Redesigning a minibinder for a Moniliophthora roreri serine protease inhibitor

The target is a serine protease inhibitor from Moniliophthora roreri.

Target sequence: MSLEPGLYFIRNGDRAIGRLPQEDDSLEPKAVYVLPDIVERPNFEIKKIDSDNYTIVALGTPNGPTAQIDNKVYALLEEQDRAEKWRIVHVPQHGENSYIIRTDDQGRSWFAPEGAEQQIRCRPFMPPVPPNEIFEIIRLF

Starting binder: SEVEELIDEIRKIYQSLPPEKRAKVGAVALKMPSIRGKKPSGREQPVAVSKMTPEQKEEYAKRLRKFLRIAKEIAQ

In silico complex, binder last:
Amino acid sequence: MSLEPGLYFIRNGDRAIGRLPQEDDSLEPKAVYVLPDIVERPNFEIKKIDSDNYTIVALGTPNGPTAQIDNKVYALLEEQDRAEKWRIVHVPQHGENSYIIRTDDQGRSWFAPEGAEQQIRCRPFMPPVPPNEIFEIIRLF
Amino acid sequence: SEVEELIDEIRKIYQSLPPEKRAKVGAVALKMPSIRGKKPSGREQPVAVSKMTPEQKEEYAKRLRKFLRIAKEIAQ
């Protein structure tokens, strides 16, 4: 099953994912976090690039496509051609709107650490799939 | 616990495999159902091992044993 292009809410369990509302005004990459609340906001734009890959843009001021840097997920405000071509794998066995978000080489997956305001990591994929790597991706618009 | 020992063994086997066999084990892992529980929000969600009831742990161990057998078969 493929995702339609649109604006999405992403969560891990009861924890929303996105950029912090207060970021410095530099153009350095901006971290993608486990947020402290569960408010359903359209924090991401997702668009299919080809048969297997998507861009995931983290909305903010300004928006930025996401990439892995040093095993952490960031929104790129410059050098946006370095954005990751994410593989978004539907895993309905873990829940109806559940997905695993993997690097193009499929070696790493998004990982939501325990706790509030923890940066999303991009860790080596290792079975069995832990709940920290399962994201609900819900189209809002 | 038995669940943690099974997970550890599965991961050791996975890490020892050449890339093509890791891909096969990974594909099976993606299809393995999670233990799901109802949260106060009313939504069913995957349950972390640390939060499983004893009944949930027993069911998960059963699924992990089945997965481990499949992983060993692929490893041959």

Every structure and outcome here is a computational prediction, and none has been tested in the lab.

The first mutant is Ser34Arg + Ser41His + Leu64Phe, and its predicted binding is much weaker than the starting design's. Originally, binder Ser34 rests against target His94, Ser41 grazes target Asp14, and Leu64 in the third helix meets target Pro128. All three replacements add bulk, so crowding is possible, but the mutant cannot be placed reliably on the target. The starting design remains the current lead.

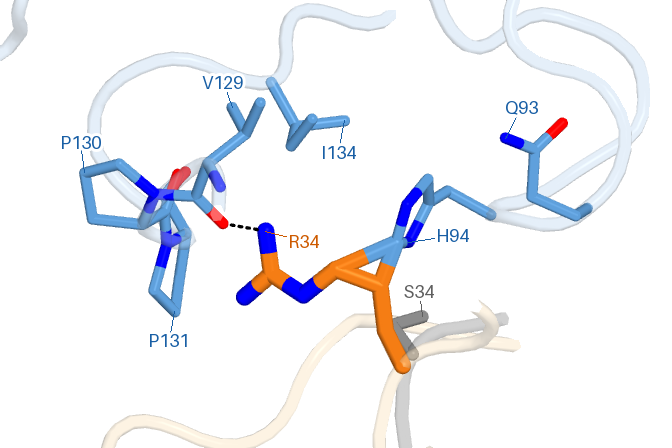
Ser34Arg, with the old side chain in gray, the new one in orange, and target residues including His94, Pro131 and Ile134 in blue. These views use one predicted model apiece and draw its polar contacts as dashes; the discussion ignores those that don't recur across predictions.

With Leu30Phe + Tyr60Leu, predicted affinity decreases sharply. Binder Leu30 in the second helix lies against target Phe125, while Tyr60 in the third only skims target Pro128. A larger ring at position 30 may fit poorly, though no dependable complex emerges to tell the replacements apart.

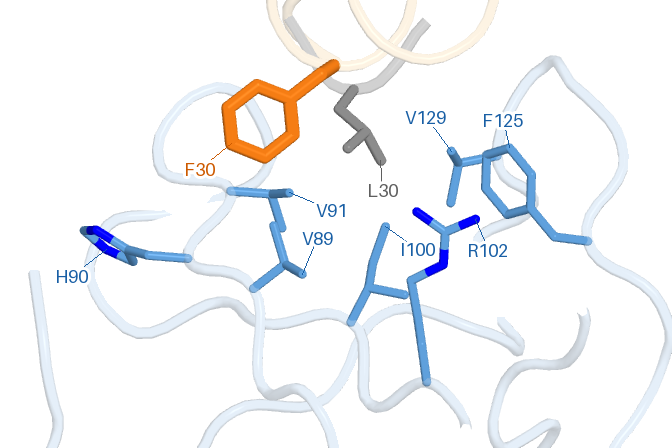
Leu30Phe, overlaid on the earlier design's pose, near target Val91, Ile100 and Phe125.

Arg36Asn + Arg43Trp makes the modelled interaction much weaker. In the current lead's strands, Arg36 hydrogen bonds to the backbone of target His94, and Arg43 forms salt bridges with target Asp14 and Glu136. The mutant's position is uncertain, but removing a positive charge from beside those acids is a plausible cost.

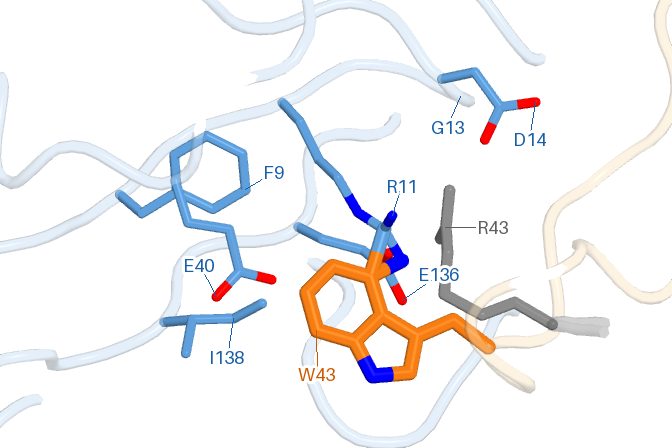
Arg43Trp beside target Arg11, Gly13, Asp14 and Glu136.

Arg11Leu on its own leaves predicted binding far weaker. Binder Arg11, in the first helix, leans on target Met126 and hydrogen bonds to the backbone of target Pro127. Leucine offers a shorter, purely hydrophobic side chain, and the binder no longer settles convincingly, suggesting that reach or a charged tip matters here.

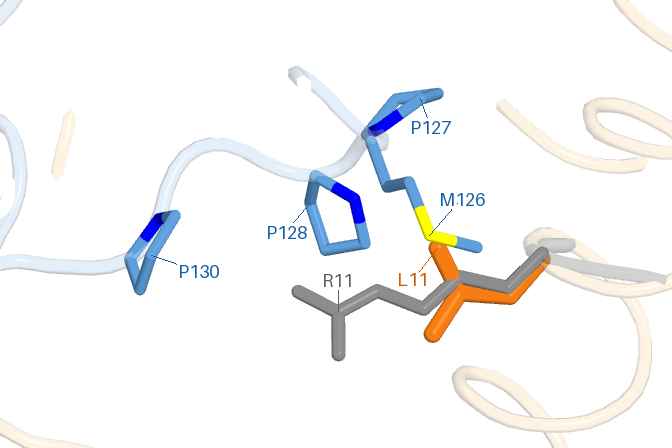
Arg11Leu, overlaid on the earlier design's pose, with target Met126, Pro127 and Pro128.

For Leu30Ile + Pro46Tyr, predicted affinity decreases greatly. Binder Leu30 contacts target Phe125, and Pro46 in the second strand nestles against target Pro131 and Ile134. Trading a compact, rigid proline for tyrosine could disturb that fit, but there is no trustworthy arrangement to inspect.

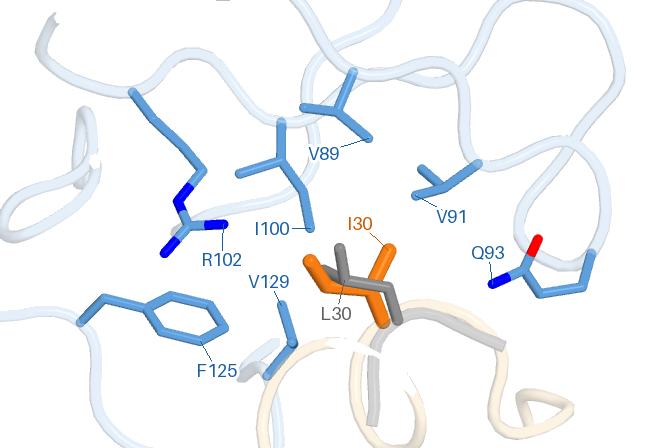
Leu30Ile among target Val91, Gln93, Ile100 and Phe125.

With Gly26Glu, the modelled interaction gets stronger. Glycine in the binder's second helix hardly reaches target Phe125, whereas glutamate lies against that ring and forms a salt bridge with target Arg102. Glutamate also generally suits a helix better than glycine, so packing, charge and helix stability could all contribute. This mutant becomes the current lead.

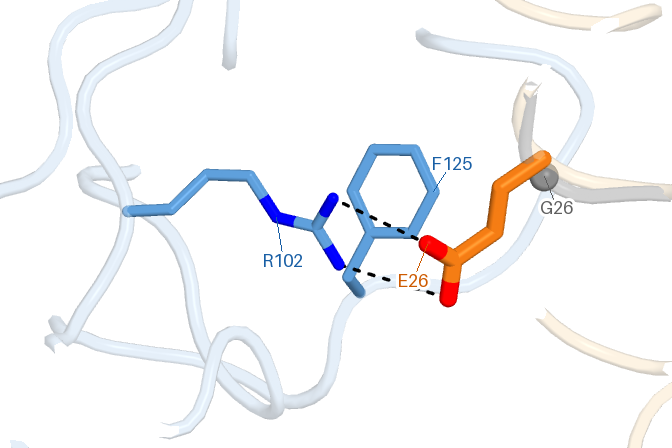
Gly26Glu with target Arg102 and Phe125.

Glu26Ile + Arg43His + Phe67Met gives much weaker predicted binding. It removes the binder charges that pair with target Arg102, Asp14 and Glu136, along with the third-helix ring that covers target Pro127 and Pro128. With no reliable placement for the mutant, these losses cannot be separated.

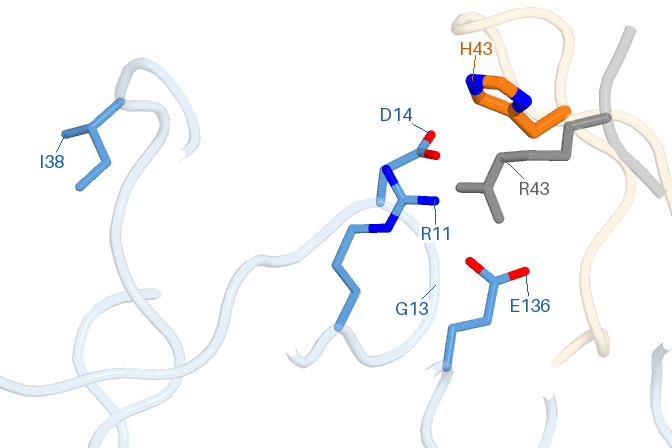
Arg43His near target Arg11, Asp14 and Glu136.

Under Lys31Arg + Arg36Lys + Arg43Trp, predicted affinity decreases steeply. Binder position 31 stays on the fringe of target Gln93. Lys36 still touches target His94 but lacks the backbone hydrogen bond, and Trp43 rests on target Arg11 with no salt bridges to target Asp14 or Glu136. The missing polar contacts are the likely explanation.

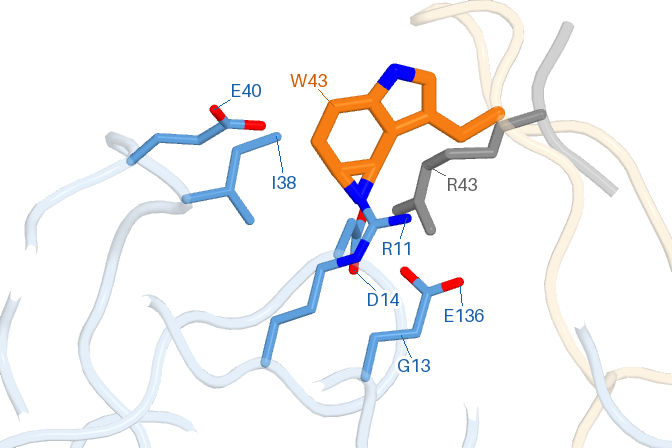
Arg43Trp with target Arg11, Asp14, Glu40 and Glu136.

Ser34Leu + Ala48Tyr + Phe67Leu makes predicted binding much stronger. In the binder's loops, Leu34 keeps serine's contact with target His94 and extends to the hydrophobic Pro131 and Ile134. Where Ala48 only brushed target Pro131, Tyr48 lies against target Glu114, Pro131 and Asn132 and hydrogen bonds to target Asn12 and Arg15. Leu67 keeps target Pro128 but gives up Pro127. The larger loop residues appear to fill unused space, although no replacement is tested alone. All three pass into the current lead.

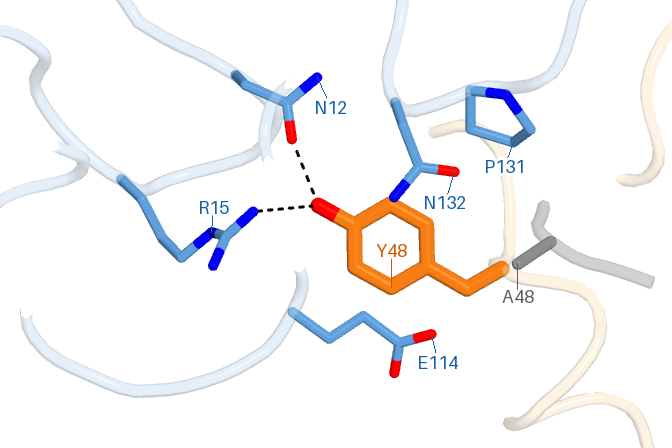
Ala48Tyr with target Asn12, Arg15, Glu114, Pro131 and Asn132.

Glu26Gln + Arg43Lys leaves predicted affinity about the same. Binder Gln26 touches target Phe125 and Pro127 without bridging to Arg102, and Lys43 lacks arginine's salt bridges to target Asp14 and Glu136. Those particular pairings seem dispensable here, which hints that the earlier gain at position 26 owes more to packing or helix stability. The current lead is kept.

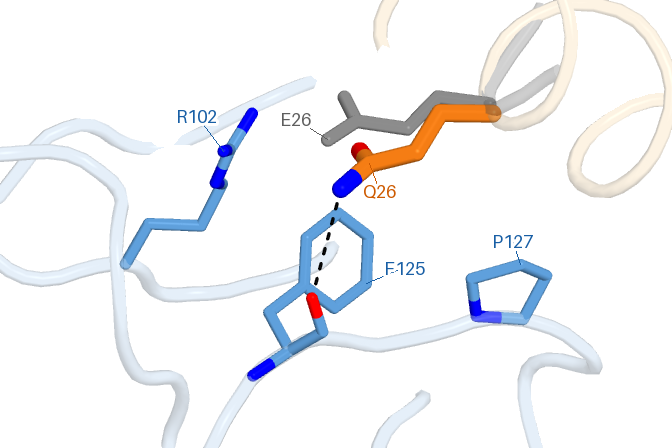
Glu26Gln beside target Arg102, Phe125 and Pro127.

With Gln15Tyr + Gln45Tyr, the modelled interaction gets weaker. Binder position 15 touches target Met126 either way. In the second strand, however, Gln45 sits against target Gly13 and hydrogen bonds to Asp14, while Tyr45 finds no lasting contact, making it the likelier cause.

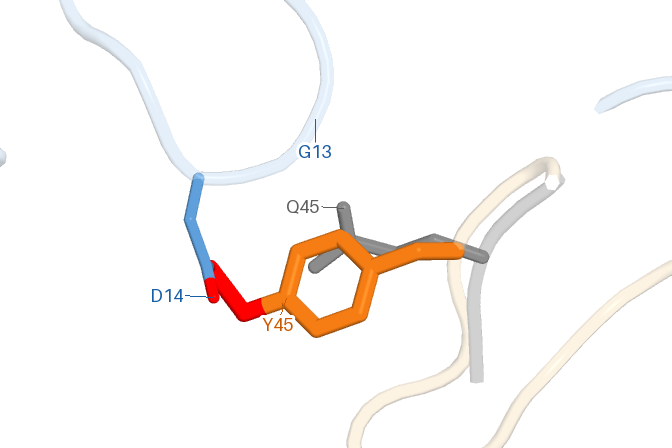
Gln45Tyr near target Gly13 and Asp14.

For Arg11Lys + Ser41Met, predicted binding is essentially unchanged, and neither replacement is kept. Binder Lys11 loses arginine's hydrogen bonds to the target backbone and approaches the like-charged target Arg123, yet still lies along Met126. Given the leucine result, a long, positive side chain may be enough. Met41 drops serine's hydrogen bond to target Asp14, but binder Lys39 gains a salt bridge there, perhaps compensating.

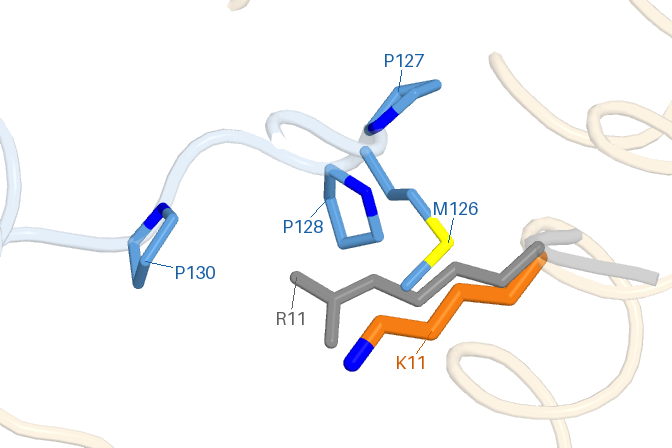
Arg11Lys alongside target Met126, Pro127 and Pro128.

Ile10Leu + Gln45Pro + Tyr48Arg brings a large decrease in predicted affinity. Binder Leu10 adds contact with target Pro127, but Pro45 loses the hydrogen bonding to target Asp14. Arg48 gains a salt bridge with target Glu114 while surrendering tyrosine's hydrogen bonds and putting a positive charge near target Arg15. That looks like a poor trade, and proline may also strain the strand.

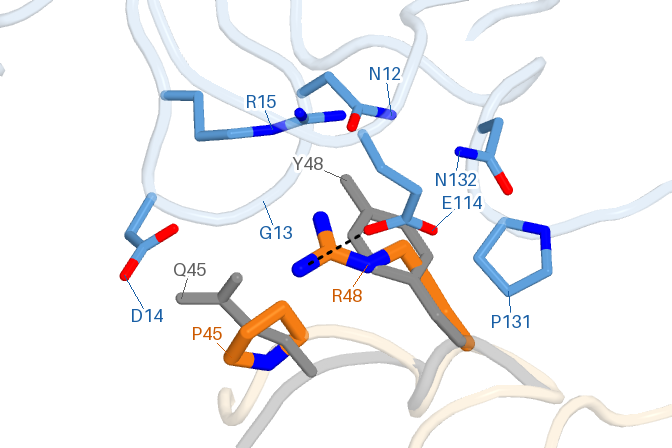
Tyr48Arg and Gln45Pro with target Asn12, Asp14, Arg15 and Glu114.

The single replacement Val47Tyr makes the modelled interaction far weaker. Both residues at this binder loop position scarcely reach target Pro131, so direct contacts do not explain the result. Hydrogen bonds disappear elsewhere, from binder Ser41 and Gln45 to target Asp14 and from binder Ser50 to target Glu114, suggesting that the bulky ring shifts its surroundings.

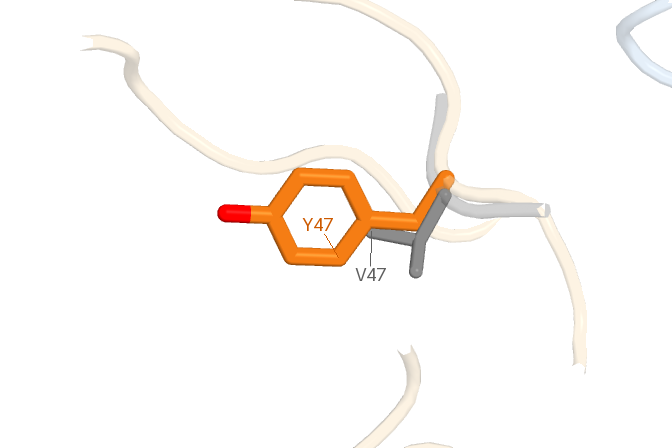
Val47Tyr, with no target residue close enough to be drawn.

With Ile10Leu + Gln45Pro + Tyr48Lys, predicted binding is much weaker. Binder Leu10 again touches target Pro127 and Pro128, and Pro45 retains only target Gly13. Lys48 pairs with target Glu114 but sits near target Arg15 without tyrosine's hydrogen bonds, and binder Arg43 loses its salt bridges. Because both positive replacements at 48 come with the same companions, their own cost remains uncertain.

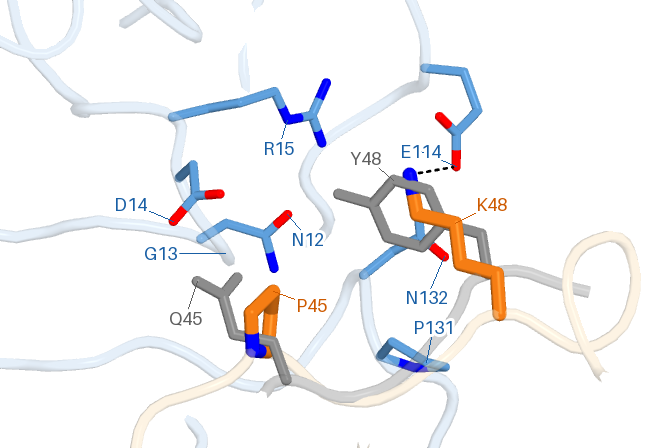
Tyr48Lys and Gln45Pro with target Gly13, Asp14, Arg15 and Glu114.

Arg43Lys alone holds predicted affinity roughly steady. Binder Lys43 keeps the salt bridge to target Asp14 but not the one to Glu136. Binder Lys39 also pairs with target Asp14, as Ser41 and Gln45 lose hydrogen bonds to it. Positive charge in this region seems to count for more than the exact network. The current lead keeps its arginine.

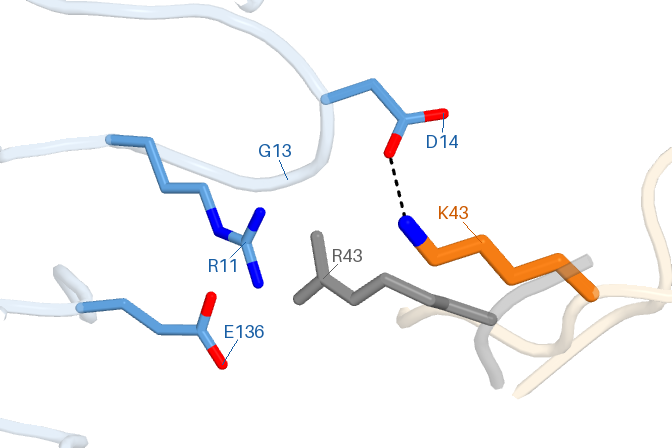
Arg43Lys near target Arg11, Asp14 and Glu136.

Ile7Leu + Leu34Ser + Tyr60Val weakens the modelled interaction greatly, leaving no credible bound arrangement. In the current lead, Ile7 touches target Pro128, Tyr60 lies at its edge, and Leu34 spans target His94, Pro131 and Ile134. Returning to serine probably sacrifices that hydrophobic coverage, though the helix replacements could also unsettle the binder's fold.

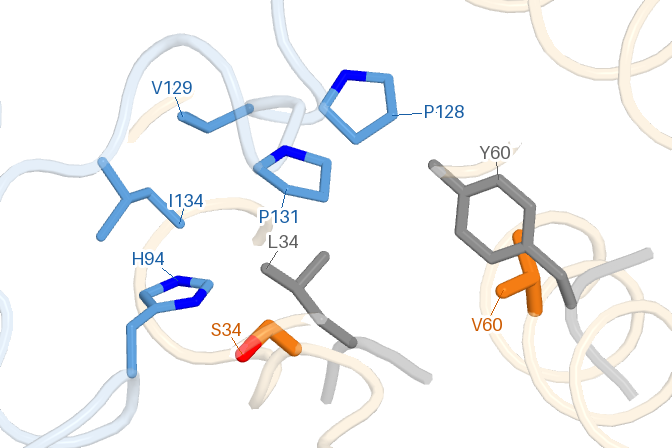
Leu34Ser and Tyr60Val with target His94, Pro128, Pro131 and Ile134.

For Ile7Val + Glu26Leu + Tyr48Pro, predicted affinity decreases heavily. The binder has a shorter side chain where it met target Pro128, no acid for target Arg102, and no tyrosine to reach target Asn12 and Arg15. Proline may reshape the loop as well, but the complex is too uncertain to tell.

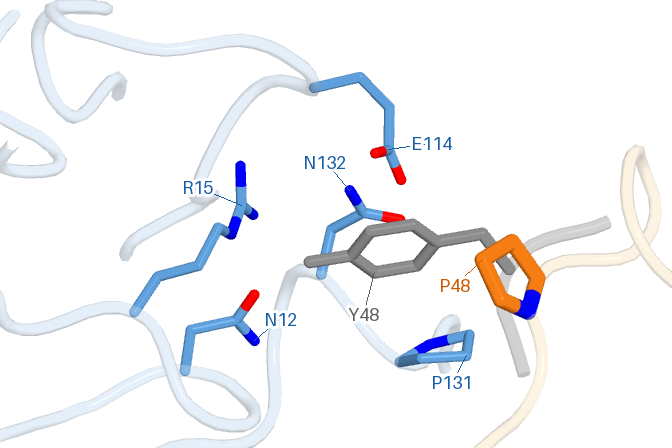
Tyr48Pro near target Asn12, Arg15, Glu114 and Pro131.

With Leu30Ile + Gln45Thr, predicted binding is stronger. In the current lead, Leu30 uses its backbone to hydrogen bond to target Gln93 and His94. Ile30 keeps the Gln93 bond and settles against the hydrophobic target Ile100 and Phe125. Thr45 stays on target Gly13 but gives up hydrogen bonding to Asp14, while binder Ile10 and Val25 gain contact with target Pro127. Better packing plausibly outweighs the lost bonds, though neither replacement can take sole credit. The result also points to Pro46Tyr as the likelier problem in the earlier Leu30Ile mutant. Both Ile30 and Thr45 are carried forward.

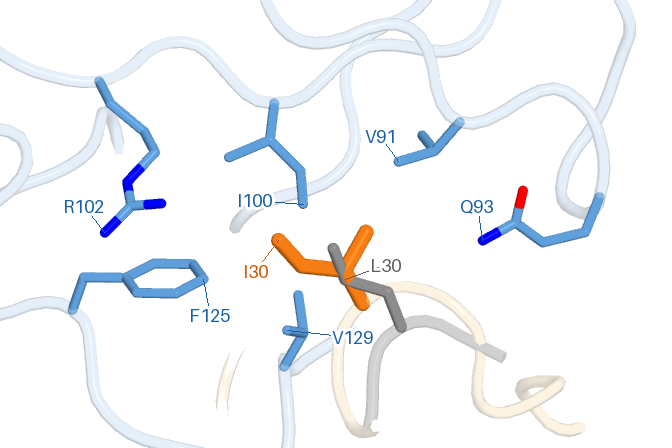
Leu30Ile with target Gln93, Ile100 and Phe125.

That mutant is the best design overall, with much stronger predicted binding than the start. It carries Gly26Glu + Leu30Ile + Ser34Leu + Gln45Thr + Ala48Tyr + Phe67Leu.

Final binder: SEVEELIDEIRKIYQSLPPEKRAKVEAVAIKMPLIRGKKPSGRETPVYVSKMTPEQKEEYAKRLRKLLRIAKEIAQ

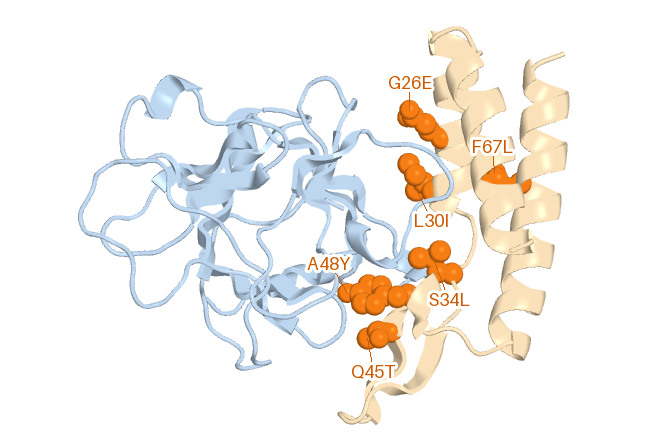
The whole final complex, with the target in pale blue, the binder in pale orange, and side chains that differ from the start as orange spheres.

The predictions favor a binder that covers the target's hydrophobic stretch from Phe125 to Pro128, here using helix residues such as Ile7, Ile10, Tyr14, Ile30, Leu64 and Leu67. Alongside these, they prefer a long, positive side chain at binder position 11 and glutamate over glycine at 26, where glutamine appears to serve too. Around target Pro131, the favored binder combination is a hydrophobic Leu34, a compact Pro46 and Tyr48, which supplies both a ring for packing and hydrogen bonds to target Asn12 and Arg15. Near target Gly13 and Asp14, arginine or lysine suits binder position 43, and threonine or glutamine suits 45.

The clearest things the predictions disfavor are leucine at binder position 11 and tyrosine at 47, each tested alone. Combined mutants also argue, less directly, against losing the positive charge at 43, putting proline or tyrosine at 45, and exchanging Tyr48 for proline or a positive residue, even one that gains a salt bridge.